Mutational analysis of a minibinder against a soluble ligand binding domain-containing protein

The target was a bacterial soluble ligand binding domain-containing protein, or possibly one domain of it.

Target sequence: MQLRDALKQKLAEYAPAAEVSVIVGEVQSFNVSLIGKVQRANRYKLKTPTTVLDLLALAGGFSDFADPDRIVVLRPEPFSVQGRRTGQTYKRLPFNYKKVISAGGESENFALQPGDIVVVP

Starting binder sequence: DSESKDIIIELIKTQKNSAEKLKEILKEYDSEKAKEIIKKFEKILKKLKKIYKEVEKKGSDIKKAMKEVIAIIDYMREVKEEVEEEVEKEEQ

Here is the predicted structure of the unmutated complex.
């Protein structure tokens, strides 16, 4: 009996759902991109809820001459015409670093979503 | 750097593919407005081709290319709204 099947059998005794152990154990990951004046511009594979500030910290912060008050997040949005998917648009979400780190600004430190591109001028 | 270049190239390709698909949909309509919108996509595709060539050059100005692609993304959003309006009008 493979490990997966044994776990399903045990978990079904407590919570009778055939796929519980496999579903619960999986971590959904997503990709975002970070470009511009940061220490480590890159594509990032994220495994946990991650904010814009979290991503900037993962990248080692700003490089010289960054303009942190003019950061922009490009967020993909699907575009459909007559129910046909015809690609995507991007929504431009401003992110002002100084405002976010100020008292009362924490709510503007929004979470990243799959396909987000963070641009630090 | 090479990661920023790759990301910009992917953005260009995404916008190119979307513009091409929308042009094909609009060719199904026989209206002067649809023809006008198709010309806007053709101009967008021409600009994207120029930026792609500039980004491929050694020593290219990646920051300038990034600004130009973002401006095209903004304009693409406006033109896509025109497509929605024209298609909705033609289907009524």
């Amino acid at each position: 009996m493979q490990l997966r099947d044994a776990l399903k059998q045990k978990l079904a005794e407590y919570a009778p759902a055939a796929e519980v152990s496999v579903i619960v154990g999986e971590v959904q990951s997503f990709n975002v991109s970070l470009i511009g004046k940061v220490q480590r511009a890159n594509r990032y594979k994220l495994k946990t809820p991650t904010t814009v500030l979290d991503l900037l910290a993962l990248a080692g912060g700003f490089s010289d001459f960054a303009d942190p008050d003019r950061i922009v997040v490009l967020r993909p949005e699907p575009f459909s015409v007559q129910g046909r998917r015809t690609g995507q648009t991007y929504k431009r979400l401003p992110f002002n670093y100084k405002k976010v780190i100020s008292a009362g600004g924490e709510s503007e430190n929004f979470a990243l979503q799959p396909g987000d591109i963070v641009v630090v001028p | 750097d090479s990661e920023s270049k790759d990301i910009i190239i992917e953005l260009i390709k995404t916008q190119k593919n979307s513009a091409e698909k929308l042009k094909e949909i609009l060719k199904e309509y026989d209206s002067e407005k649809a023809k006008e919108i198709i010309k806007k996509f053709e101009k967008i595709l021409k600009k994207l081709k120029k930026i792609y060539k500039e980004v491929e050059k050694k020593g290219s100005d990646i920051k300038k290319a990034m600004k130009e692609v973002i401006a095209i993304i903004d304009y693409m959003r406006e033109v896509k709204e025109e497509v929605e309006e024209e298609v909705e009008k033609e289907e009524q």

All structures were modeled, and every effect on binding is a prediction drawn from them, not a measurement.

The first variant placed phenylalanine at binder position 10, in helix 1, where Glu10 had formed a salt bridge with target Arg43. The mutation was predicted to diminish binding. Phe10 only grazed target Arg43 and Tyr90, suggesting that a charged contact had been traded for a ring with little to rest against. The starting design remained the reference, the best design so far.

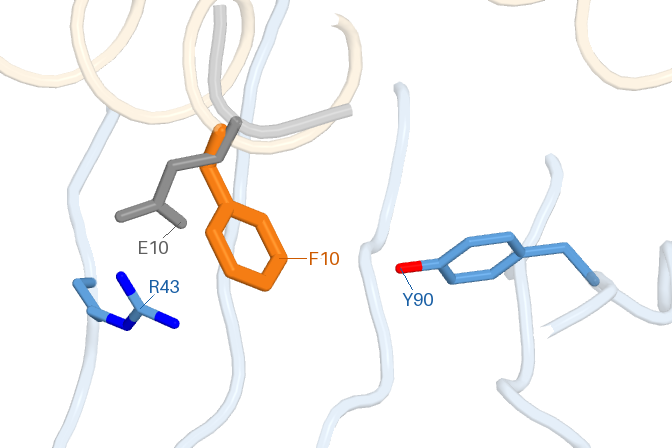
Phenylalanine in place of binder Glu10 near target Arg43 and Tyr90, with the old side chain gray, the new one orange and target residues blue. Each close-up shows one of several predicted models, with close polar atoms joined by dashes; a bond that most other predictions lack is treated as absent in the text.

Alanine was tested in place of binder Val87, a helix 3 residue that lay against target Val81 and Gln82. This was predicted to be tolerated, with no gain, and the reference was kept. Ala87 still reached Gln82 while binder Val83 picked up target Val81, which may have offset the smaller side chain.

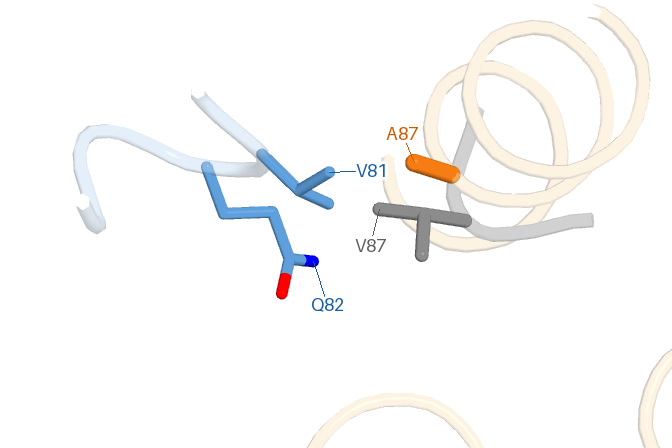
Alanine in place of binder Val87, with target Val81 and Gln82.

Another variant had lysine in place of binder Leu22, which packed from helix 1 onto target Phe79 and Thr86. Binding was predicted to diminish sharply, and the mutation was dropped. Lys22 still touched Phe79 but lost Thr86. The likely cost was a charge brought into a nonpolar contact, where it would have to shed water without gaining a partner.

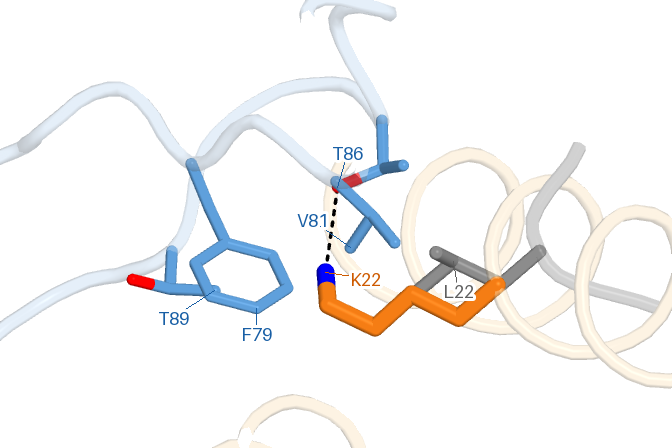
Lysine in place of binder Leu22, with target Phe79, Val81, Thr86 and Thr89.

Three helix 1 mutations were combined: tryptophan in place of Glu10, glutamine in place of Lys21 and tyrosine in place of Ile25. Glu10 had paired with target Arg43, and the other two had touched target Thr86. The set was predicted to be severely damaging and was discarded. No reliable binding arrangement emerged, so neither new contacts nor a responsible mutation could be identified.

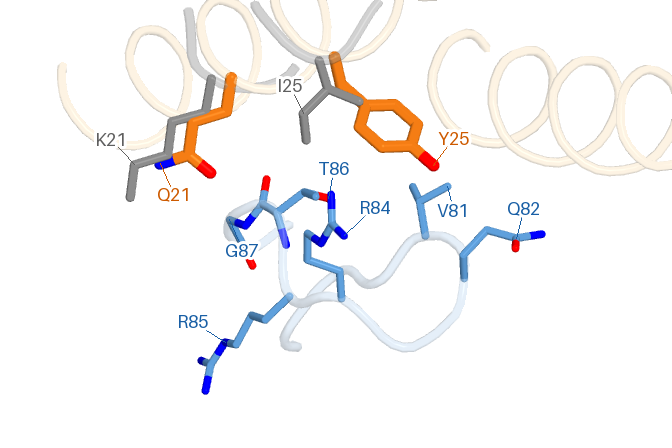
Tyrosine in place of binder Ile25 and glutamine in place of Lys21, with target Val81, Gln82 and Arg84 through Gly87.

Isoleucine was then tried in place of binder Val87, the neighbor of target Val81 and Gln82. Predicted binding was essentially unchanged, as was the reference. Ile87 contacted only Val81. Together with the alanine result, this suggested that the exact size of a nonpolar residue mattered little here.

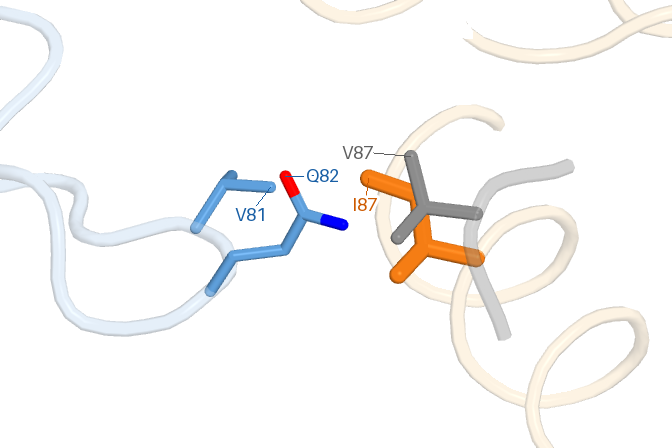
Isoleucine in place of binder Val87, with target Val81 and Gln82.

In helix 3, tryptophan was put in place of binder Ile70, which rested on target Leu74 and Val119. The substitution was predicted to be damaging and was not retained. Trp70 kept both partners and added target Val72, but binder Ile7 lost target Ile117. The bulky ring may have disturbed the fit of helix 1 on the same hydrophobic surface.

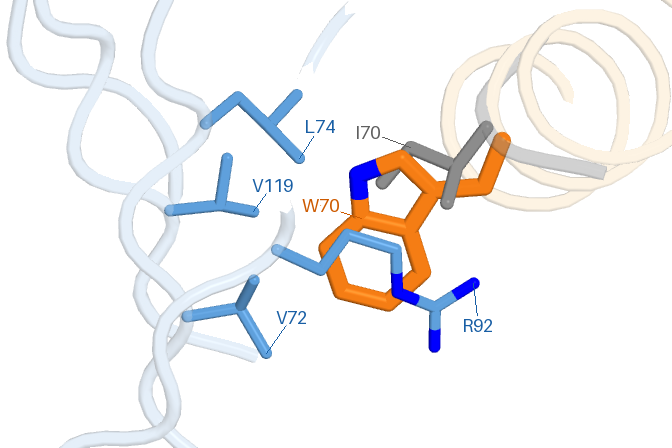
Tryptophan in place of binder Ile70, with target Val72, Leu74, Arg92 and Val119.

Leucine was introduced in place of binder Phe41, a helix 2 residue with no consistent target contact. This was predicted to boost binding, and the variant became the reference. Leu41 also stayed clear of the target, so its contacts did not explain the gain. An effect on the binder's own helix packing was one possibility.

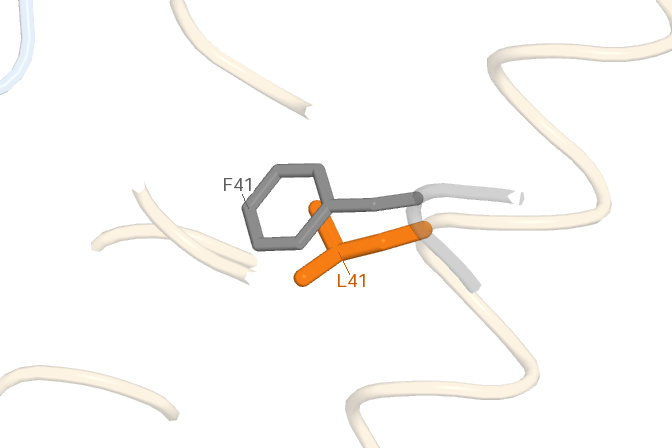
Leucine in place of binder Phe41, with no target residue near enough to show.

Near the end of helix 3, aspartate was tested in place of binder Glu91, which only brushed target Gln82 in this reference. The predicted effect was neutral, and Glu91 was kept. Asp91 formed a hydrogen bond with Gln82, but an exposed bond of this kind competes with water and probably added little.

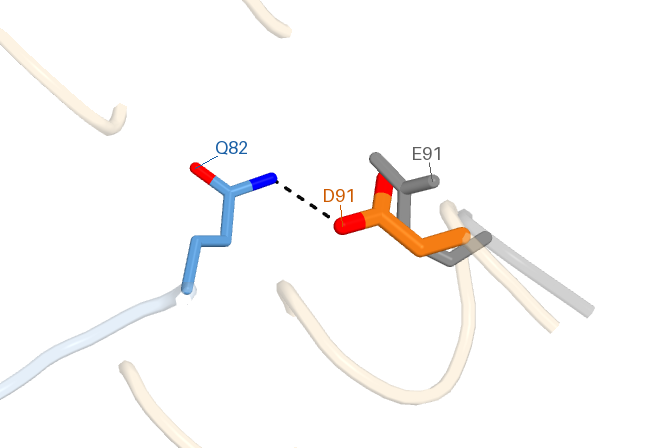
Aspartate in place of binder Glu91, with target Gln82.

Glutamate was put in place of binder Asp74, the helix 3 salt bridge partner of target Arg92. The variant was predicted to diminish binding and was set aside. Glu74 preserved the bridge and packed against Arg92, but binder Gln15 lost a hydrogen bond to the backbone of target Gln88, and binder Ile25 left target Thr86. The extra methylene may have shifted the binder to accommodate the same charge pair.

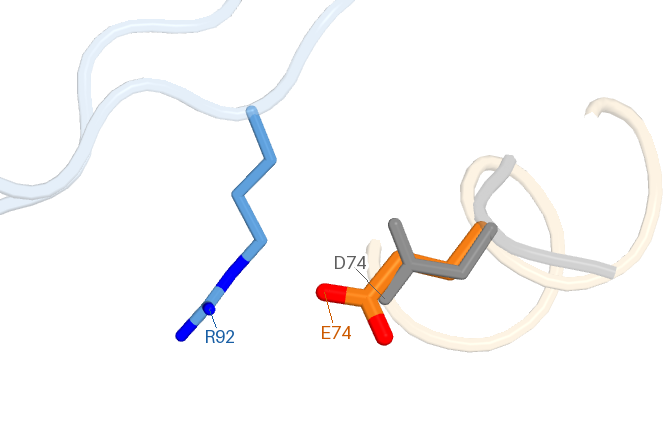
Glutamate in place of binder Asp74, with target Arg92.

At the start of helix 1, phenylalanine was placed at binder position 3, where Glu3 had touched target Asn42 and formed a salt bridge with target Arg43. The mutation was predicted to be advantageous and joined Leu41 in the reference. Phe3 lay across target Ser33, Ile35, Ala41, Asn42 and Arg43, and binder Ser4 gained a hydrogen bond to the backbone of target Gly36. Covering this partly nonpolar patch apparently outweighed the lost salt bridge.

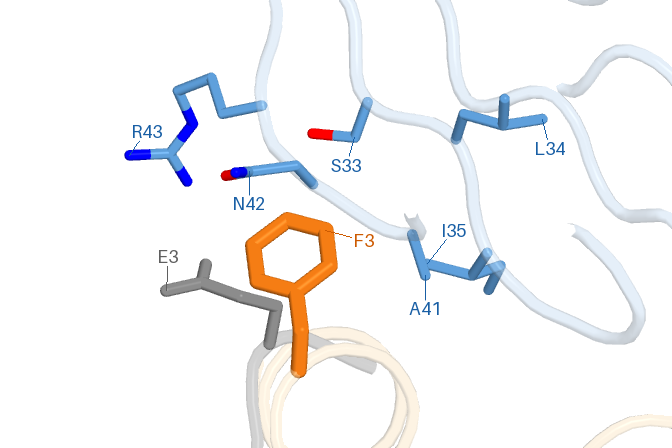
Phenylalanine in place of binder Glu3, with target Ser33, Leu34, Ile35, Ala41, Asn42 and Arg43.

A charge reversal in helix 3 put lysine in place of binder Glu81, which had no lasting contact with the target. It was predicted to be tolerated, and the reference stayed as it was. Lys81 likewise found no partner, consistent with a position where charge mattered little, although several contacts elsewhere shifted.

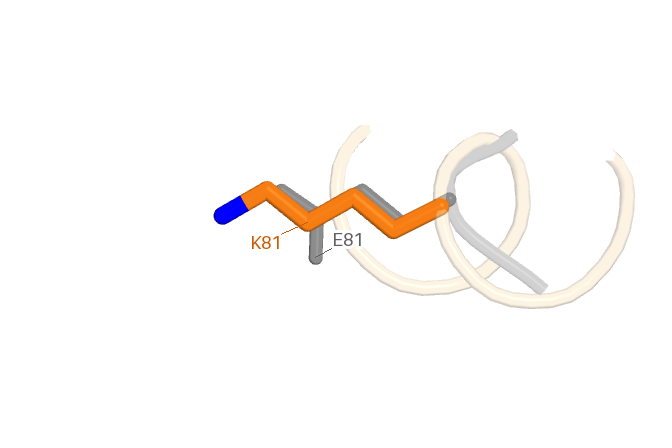
Lysine in place of binder Glu81, with no target residue near enough to show.

Aspartate in place of binder Glu91 was retested on the current reference, in which Glu91 was hydrogen bonded to target Gln82. Again no appreciable change in binding was predicted, and glutamate stayed. This time Asp91 scarcely reached Gln82. The bond had thus been gained in one background and lost in another without consequence, suggesting that it was dispensable.

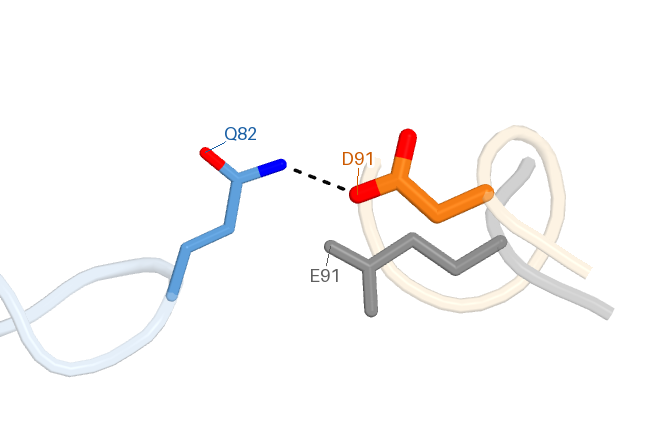
Aspartate in place of binder Glu91 in the Phe3 background, with target Gln82.

One variant combined glutamate in place of binder Thr14, glutamate in place of Ile25 and aspartate in place of Glu88. Thr14 had touched target Gln88, Ile25 had touched target Val81 and Thr86, and Glu88 had no regular partner. The combination was predicted to be neutral and was not adopted. Glu14 hydrogen bonded to target Gln88 and Tyr90, Glu25 formed a salt bridge with target Arg84, and Asp88 remained unengaged. These gains may have been canceled by losses, including the contact with Val81 and the bond from binder Gln15 to the target backbone.

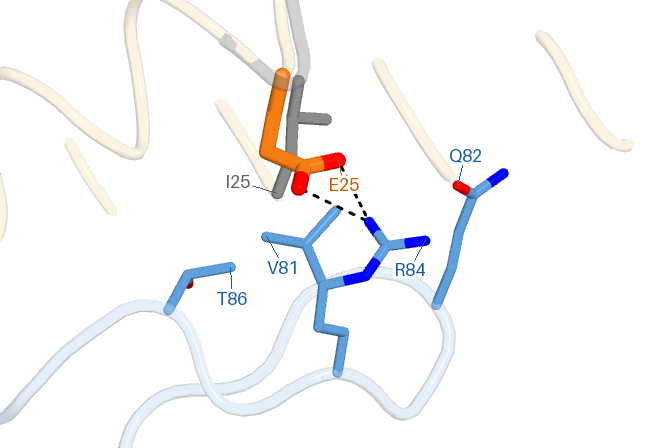
Glutamate in place of binder Ile25, with target Val81, Gln82, Arg84 and Thr86.

Methionine in place of binder Phe3 was combined with tryptophan in place of Ile7 and valine in place of Glu84. Phe3 had covered the patch around target Ile35 and Asn42, Ile7 had packed on target Ile35 and Ile117, and Glu84 had lain against target Phe79. This variant was predicted to diminish binding greatly and was abandoned. Modeling gave no dependable complex. Loss of the Phe3 ring or crowding by Trp7 could have contributed, but the mutations were not separated.

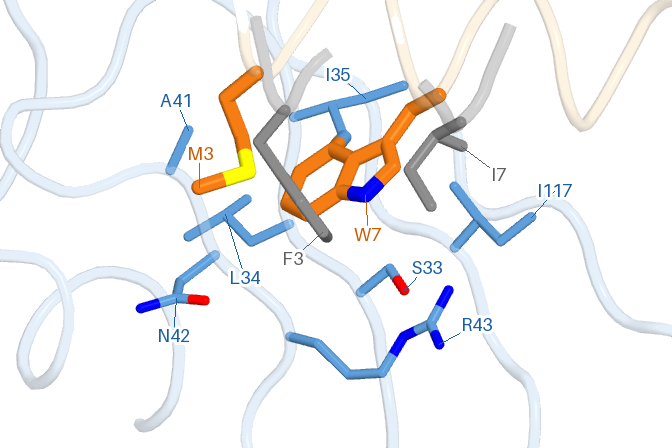
Methionine in place of binder Phe3 and tryptophan in place of Ile7, with target Ser33 through Ile35, Ala41 through Arg43, and Ile117.

Glutamate in place of binder Thr14 was next joined by phenylalanine in place of Ser18 and arginine in place of Lys63. In helix 1, Thr14 had touched target Gln88 and Ser18 had hydrogen bonded to its backbone, while Lys63 in helix 3 had no stable target contact. Together they were predicted to boost binding, and all three entered the reference. Glu14 again bonded to target Gln88 and Tyr90, Phe18 packed on target Phe79 and Thr86 through Thr89, and Arg63 bonded to the backbone of target Phe65 and Pro121. Broader packing and added hydrogen bonds both plausibly helped, though no single mutation could be credited.

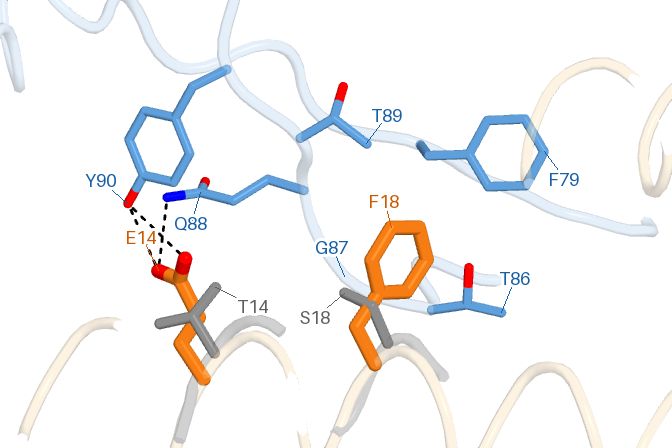
Phenylalanine in place of binder Ser18 and glutamate in place of Thr14, with target Phe79 and Thr86 through Tyr90.

Isoleucine was tested in place of binder Glu14, which both packed against and hydrogen bonded to target Gln88 and Tyr90. The change was predicted to be damaging, so Glu14 was retained. Ile14 kept only nonpolar contact with Tyr90, and neighboring binder residues Gln15 and Phe18 each lost a contact. In this background, a polar side chain able to bond to both target residues seemed the better fit.

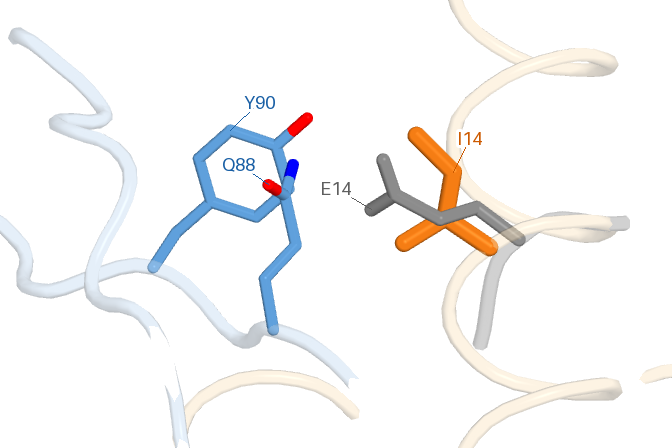
Isoleucine in place of binder Glu14, with target Gln88 and Tyr90.

A further variant carried phenylalanine in place of binder Ile7, lysine in place of Glu10 and aspartate in place of Glu91. The original residues had respectively packed on target Ile35 and Ile117, paired with target Arg43 and hydrogen bonded to target Gln82. The trio was predicted to be tolerated but did not displace the reference. Phe7 kept both partners and took over target Ser33 from binder Phe3, while Lys10 and Asp91 made no persistent contacts. The Arg43 salt bridge therefore appeared nonessential here, although Phe7 may have compensated for its loss.

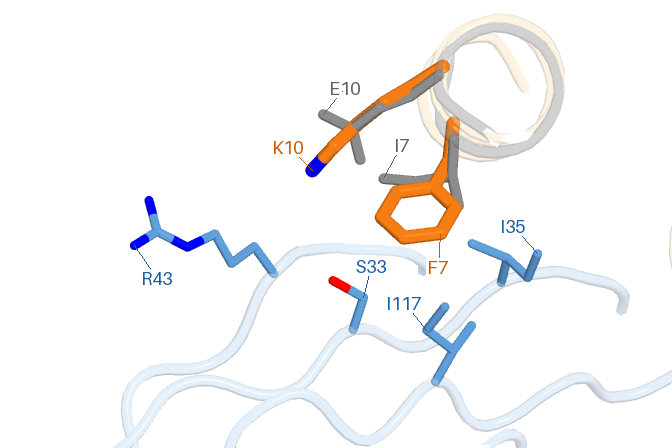
Phenylalanine in place of binder Ile7 and lysine in place of Glu10, with target Ser33, Ile35, Arg43 and Ile117.

The best design overall carried Phe3, Glu14, Phe18, Leu41 and Arg63. Its interface was modeled with confidence, and it was predicted to bind far better than the starting design.

Final binder sequence: DSFSKDIIIELIKEQKNFAEKLKEILKEYDSEKAKEIIKKLEKILKKLKKIYKEVEKKGSDIRKAMKEVIAIIDYMREVKEEVEEEVEKEEQ

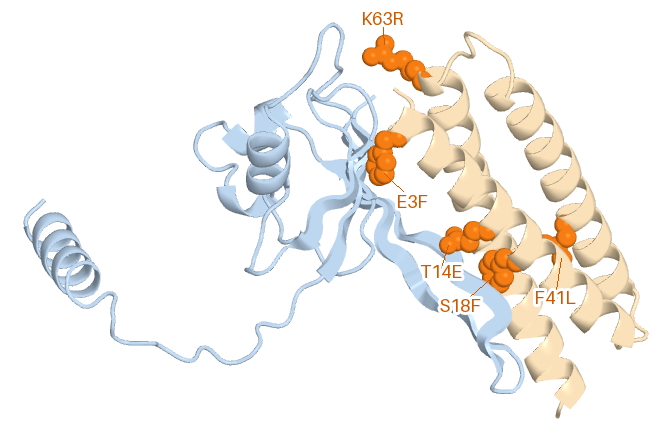
The final complex, with the target pale blue, the binder pale orange and side chains that differ from the start as orange spheres.

The predictions favored a binder whose helices 1 and 3 covered two largely nonpolar areas of the target's strands. Around target Ile35, Leu74, Ile117 and Val119, they favored an aromatic ring at binder position 3, supported by the aliphatic Ile7, Leu11, Met66 and Ile70. Around target Phe79, they favored leucine at binder position 22 and, as part of a combination, phenylalanine at 18. Leucine was also preferred at binder position 41, away from the interface.

Among polar contacts, the models favored binder Glu14 against target Gln88 and Tyr90, and the short Asp74 against target Arg92. Binder Arg63 and Arg77 bonded to the target backbone in the best design, but neither was tested alone. Binder positions 81, 87 and 91 accepted the changes tried without predicted benefit. The predictions argued against lysine at binder position 22, tryptophan at 70, phenylalanine at 10, isoleucine at 14 and a longer acid at 74, and they cautioned against the two tryptophan-containing combinations in helix 1.